# Substitutions in a minibinder against an HTH domain-containing protein

The target is an HTH domain-containing protein from an Oscillospiraceae bacterium.

Target sequence: MLQYLKKGRKNAVTRSELARLAGMSDRKMRKAIEDLRNEGYLICNLQDGRGYFIADDEQDLKAQMAINNARAMSILVQQKHIRRKLKEIKKEVPR

Starting binder: MTDEEFERIIRRAGPDALEILKAADARGEADISDVRVLASNAALMGPEGVEQFLRHFRHYARVLAQ

Folding the sequences together gives this model.
């Protein structure tokens, strides 16, 4: 997987091309990227249609962090509704 | 990030934003420490990162106020 990734945004490899190069389904390729990210490889996808690349500078890192931060905030919105429902259920069914 | 710096950032989202967040935390619908982590990340990204955080947080605060 890593051998197909290059440094810098201009050298990004699209999702479909990366899956093709690696000989993987899209789902397996995305799992492999997730595993590499969890191992500490600074793999970016800035959601601009260019695809995956290895971070080359501070700006790449900040851009990826911004995407991750926004996604986390969206999850907190969803969690509020779930938290509210769980508390309603607890009030209706005493321990 | 200090409590004072965090609260200053949150107040930029609106006059009631901090009170909304604290009330949601008190009733268990939010966890203020999660928001503090995201604000801290935004500060590392610089002024534009803080502005992006505030845009998303304003939406979150509206949801928390419902």
């Amino acid at each position: 997987m890593l051998q197909y990734l290059k440094k810098g945004r201009k050298n990004a490899v699209t999702r479909s091309e990366l899956a093709r190069l690696a000989g993987m389904s899209d789902r397996k390729m995305r799992k492999a990227i997730e595993d590499l990210r969890n191992e500490g490889y600074l793999i970016c996808n800035l959601q601009d249609g260019r695809g995956y690349f290895i971070a080359d500078d501070e700006q790449d890192l900040k851009a990826q962090m911004a995407i991750n931060n926004a996604r986390a905030m969206s999850i907190l919105v969803q969690q509020k509704h779930i938290r509210r429902k769980l508390k309603e259920i607890k009030k209706e069914v005493p321990r | 990030m200090t409590d004072e710096e965090f609260e200053r950032i949150i107040r930029r989202a609106g006059p009631d934003a901090l009170e909304i967040l604290k009330a949601a935390d008190a009733r268990g619908e939010a966890d203020i420490s999660d928001v503090r982590v995201l604000a801290s990340n935004a500060a590392l990204m610089g002024p534009e990162g803080v502005e992006q955080f505030l845009r998303h947080f304003r939406h979150y605060a509206r949801v928390l106020a419902q």

Every structure and effect described here comes from computer prediction rather than measurement.

## Design 1

Problem: Does the binder with F53->W and L64->R hold the target more tightly than the starting sequence does?

Solution: No, far less tightly, as predicted. Both positions sit in binder helix 4, where F53 rests on target M73 and L64 on target K80. The variant has no reliable placement; added bulk or charge repulsion may be responsible. The starting binder remains the parent sequence.

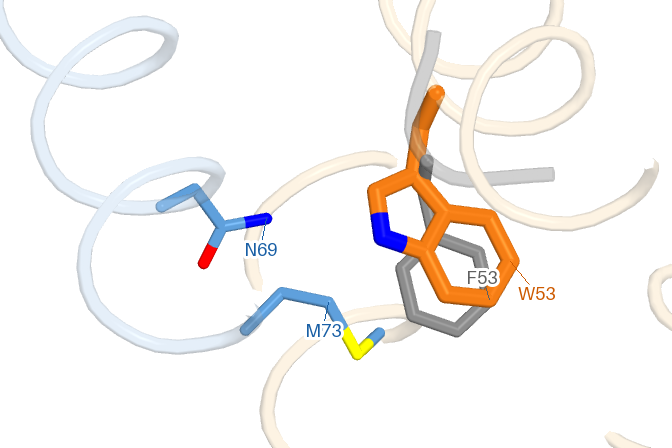
F53->W beside target N69 and M73, with the old side chain gray, the new one orange and target residues blue. Dashes in these pictures mark polar contacts in a single prediction; some don't hold up in repeat predictions, and the text doesn't count them.

## Design 2

Problem: Which direction does predicted binding move with E29->R, L44->M, Q52->P and F53->L?

Solution: Sharply downward, and no dependable complex emerges. Binder L44 and Q52 only graze the target, but loop residue E29 forms a salt bridge with target R84, which arginine would probably repel. Proline may also distort helix 4.

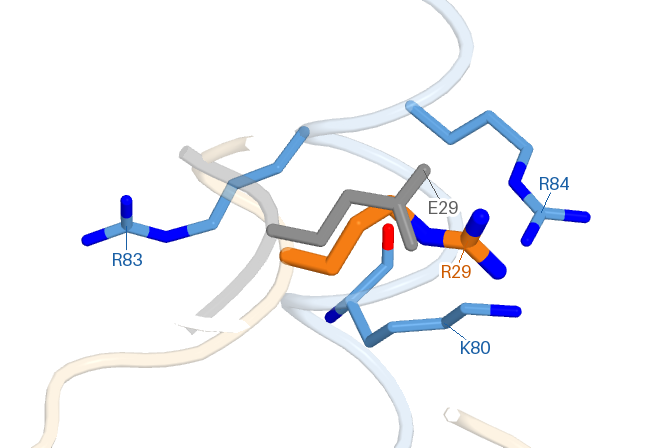
E29->R, overlaid on the parent's pose, near target K80, R83 and R84.

## Design 3

Problem: How is the thermodynamic favourability of binding affected by M45->N and Q52->W?

Solution: It is predicted to drop steeply. In binder helix 3, M45 lies against target K62, M65, A66 and N69. Short, polar asparagine probably cannot fill that space, though the new geometry is uncertain and tryptophan may contribute.

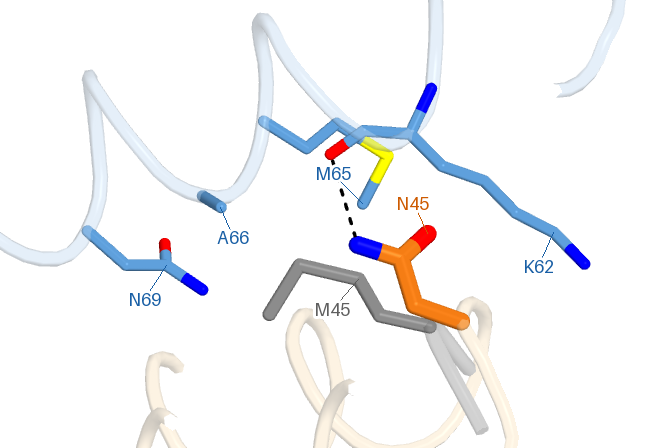
M45->N among target K62, M65, A66 and N69.

## Design 4

Problem: What are F53->P and F57->N likely to do to binding?

Solution: Likely diminish it greatly; the prediction finds no convincing complex. Binder F53 presses on target M73, and F57 brushes it. Removing both rings and putting proline within helix 4 may undermine the binder's fold.

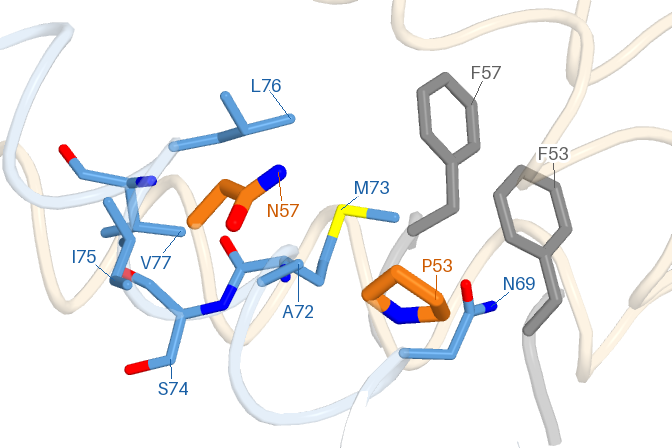
F53->P and F57->N, overlaid on the parent's pose, near target M73, L76 and V77.

## Design 5

Problem: True or false: R27->D with E29->D makes a weaker binder.

Solution: False, it is predicted to become stronger. R27, in binder helix 2, sits near the similarly positive target R84. Aspartate keeps the backbone hydrogen bond to target K87 and plausibly relieves that repulsion. Binder D29 forms salt bridges with both R84 and K87, while binder Q52 settles against target A66. Neither substitution can be credited alone, and both enter the parent sequence.

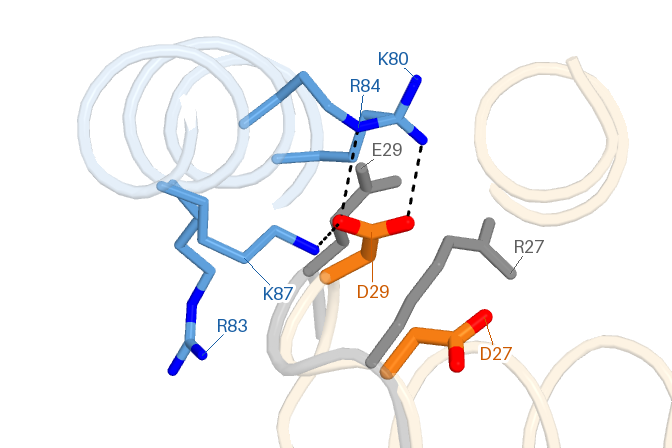
R27->D and E29->D beside target K80, R83, R84 and K87.

## Design 6

Problem: Does the variant with L38->N, M45->Q, Y60->L and V63->H bind more tightly than the new parent sequence?

Solution: No, its predicted grip is much looser. Binder L38 and M45 in helix 3, with Y60 and V63 in helix 4, cover the target from K62 to V77. The variant's contacts are unresolved, but it probably sacrifices too much nonpolar surface.

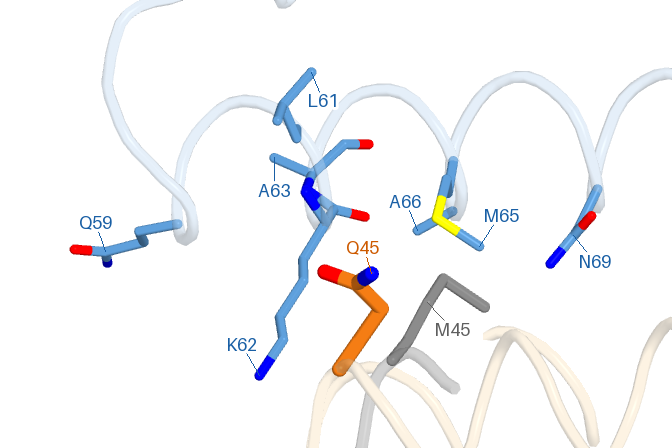
M45->Q near target K62, M65, A66 and N69.

## Design 7

Problem: Which way do F57->Y and Y60->H move predicted binding?

Solution: Far downward. In the parent sequence both rings lean on target M73, and Y60 also reaches target L76 and V77. More polar rings may suit this hydrophobic patch poorly, although no trustworthy arrangement shows how they sit.

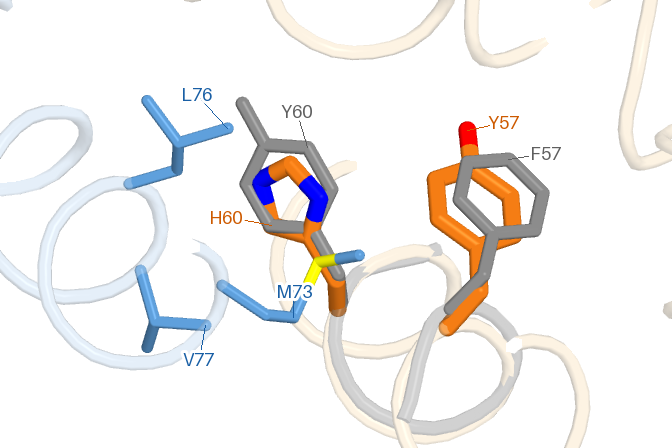
F57->Y and Y60->H beside target M73, L76 and V77.

## Design 8

Problem: How do A30->S and L64->F affect the thermodynamic favourability of binding?

Solution: It goes down in the prediction. Binder F64 extends beyond target K80 to V77 and R84, and binder D29 and D31 gain salt bridges. However, S30 makes no lasting contact, binder G28 and Q52 lose hydrogen bonds to target R83 and A66, and binder Y60 leaves target L76. These losses may outweigh the gains.

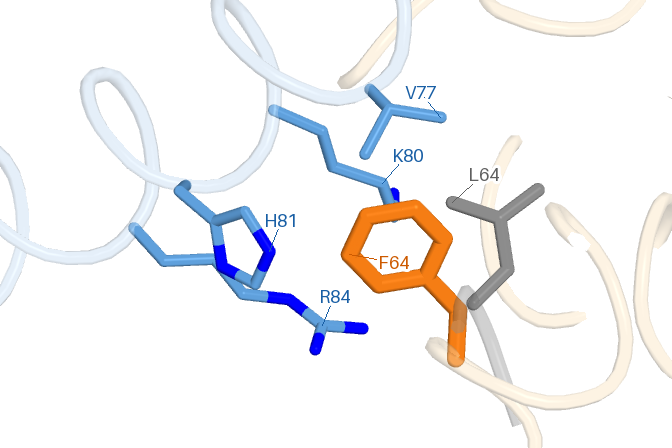
L64->F among target V77, K80, H81 and R84.

## Design 9

Problem: True or false: L38->R with Y60->D weakens binding.

Solution: True, it is predicted to become much weaker, with no well-defined complex. Binder L38 nestles against target N69, A72 and M73, and Y60 shares M73. Burying charges on this largely nonpolar surface is probably costly.

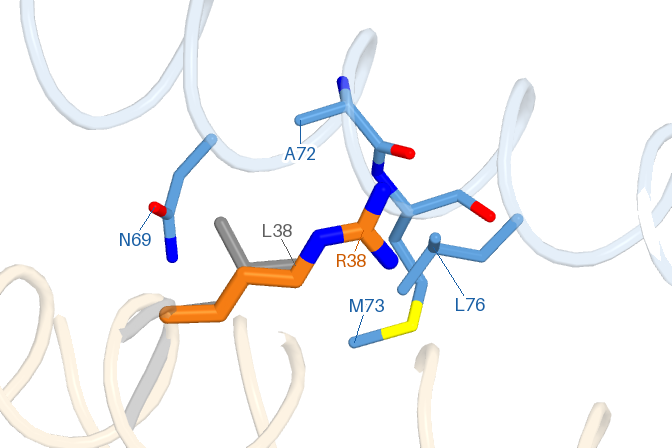
L38->R, overlaid on the parent's pose, near target N69, A72, M73 and L76.

## Design 10

Problem: What are D34->S, L38->K, N41->K and Y60->F likely to do to binding?

Solution: They are expected to diminish it severely. In binder helix 3, D34 touches target L76, while N41 and the L38 backbone contact target N69 through hydrogen bonds. The variant's position is unclear, but two extra lysines may be unwelcome against a site already rich in positive charge.

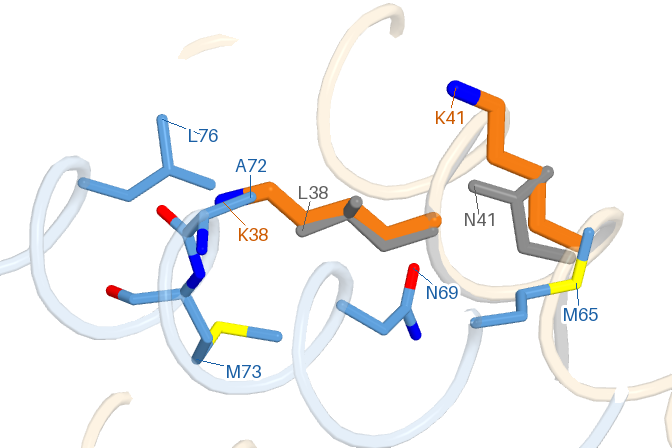
L38->K and N41->K, overlaid on the parent's pose, near target M65, N69 and M73.

## Design 11

Problem: Do G28->Y, L38->V, H59->M and V63->L give tighter binding than the parent sequence?

Solution: No, predicted binding is far looser. Binder G28, L38 and V63 make backbone hydrogen bonds with target R83, N69 and K80, respectively; H59 only skims target V77. The loop may need glycine's flexibility, or side-chain shape may matter, but the variant cannot be placed well enough to tell.

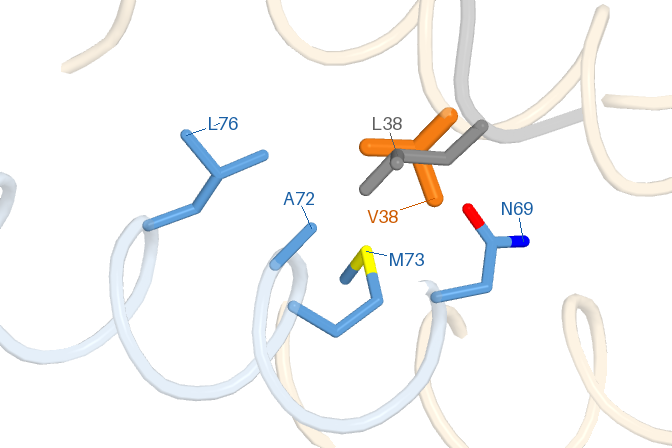
L38->V beside target N69, A72, M73 and L76.

## Design 12

Problem: Which direction does modelled binding move with H59->W and Y60->W?

Solution: Steeply downward, leaving no credible bound arrangement. Binder Y60 already fits against target M73, L76 and V77, with H59 at the margin. Two adjacent tryptophans may be too bulky here.

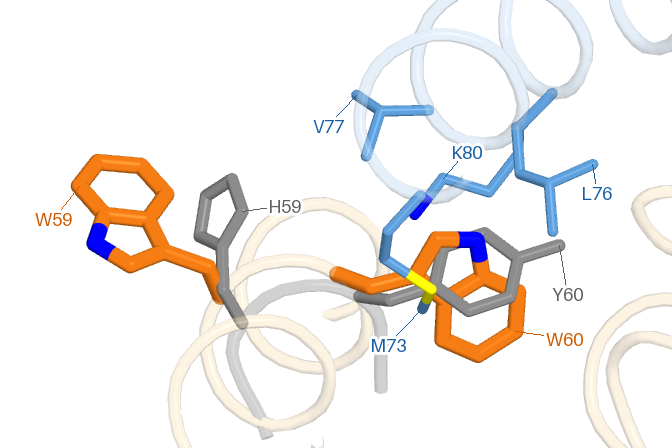
H59->W and Y60->W near target M73, L76, V77 and K80.

## Design 13

Problem: What happens to the favourability of binding with Q52->S, H56->R, F57->L and H59->R?

Solution: It is computed to fall. Binder S52, L57 and R59 have no stable contact with the target, and R56 keeps target A70 but loses M73. Thinner coverage of M73, from both positions 56 and 57, is a plausible cause.

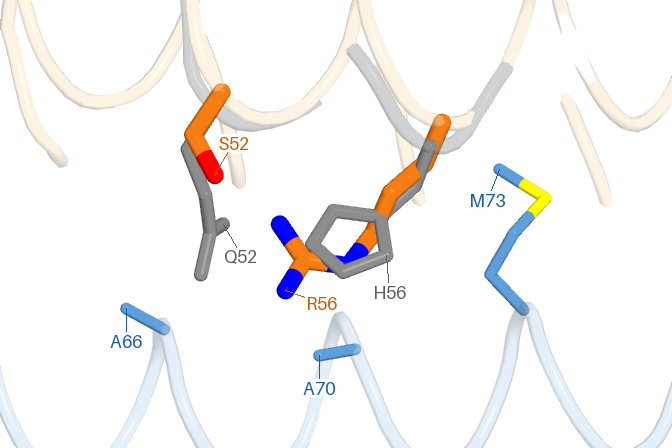
H56->R and Q52->S beside target A66, A70 and M73.

## Design 14

Problem: What are D27->R and H56->Y likely to do to binding?

Solution: Likely diminish it greatly, according to the prediction. Arginine may revive the repulsion with target R84, and tyrosine may crowd the spot where binder H56 meets target A70 and M73. Without a reliable complex, both explanations remain tentative.

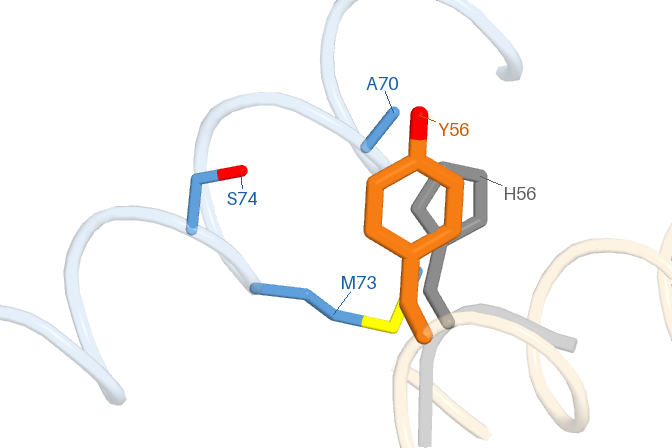
H56->Y near target A70, M73 and S74.

## Design 15

Problem: True or false: D29->E with H56->N makes a weaker binder.

Solution: False, predicted binding strengthens. The longer binder E29 keeps both salt bridges and now lies along target R84 and K87 as well as K80, while binder D27 gains a salt bridge to K87. This may offset N56 losing target A70 and binder Q52 loosening from target A66. Both substitutions join the parent sequence.

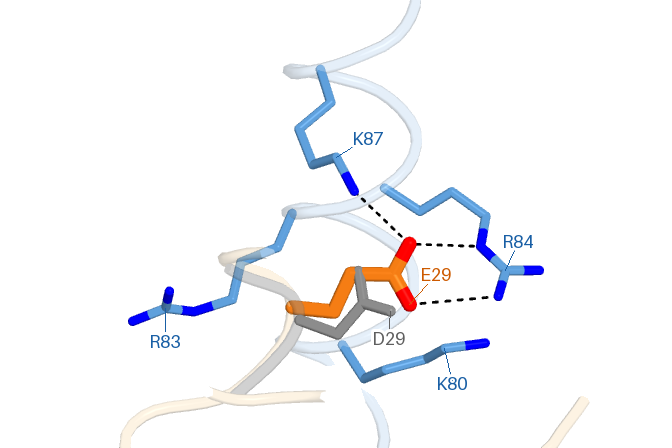
D29->E beside target K80, R83, R84 and K87.

## Design 16

Problem: Does the variant with D25->E, Q52->S, N56->H and A61->V bind more tightly than the parent sequence?

Solution: Yes, it is predicted to bind more tightly. Binder H56 regains target A70, though D27 loses its salt bridge to target K87. Binder E25 in helix 2, and S52 and V61 in helix 4, make no persistent target contact, so the contacts explain little of the gain. All four substitutions are kept.

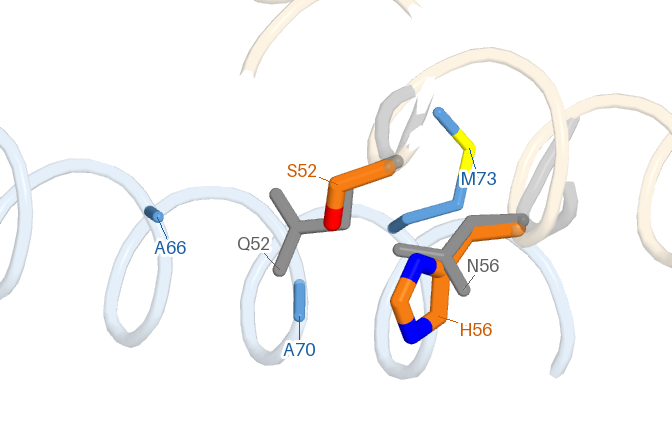
N56->H and Q52->S near target A66, A70 and M73.

## What the target wants

Design 16 is the best overall: MTDEEFERIIRRAGPDALEILKAAEADGEADISDVRVLASNAALMGPEGVESFLRHFRHYVRVLAQ

It differs from the start by D25->E, R27->D, Q52->S and A61->V, and its predicted binding is far stronger.

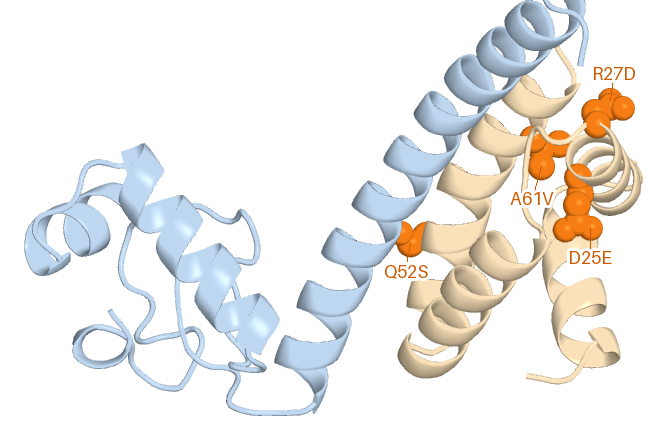
The final complex, with the target pale blue, the binder pale orange and side chains that differ from the start as orange spheres.

The predictions favor a closely fitted, largely nonpolar surface around target M73, supplied by binder L38 and the rings of F53, H56, F57 and Y60, although position 56 also accepts asparagine. On one side, binder M45 offers a long hydrophobic chain and N41 a hydrogen bond to target N69. On the other, aliphatic V63 and L64 meet target V77 and K80.

Opposite target R83, R84 and K87, they favor acidic side chains at binder positions 27, 29 and 31, with G28 retained. They disfavor designs that put positive charge there, polar or charged residues at 38 or 45, proline in helix 4, or any tested replacement for Y60. Because every design combines substitutions, these individual preferences are inferences.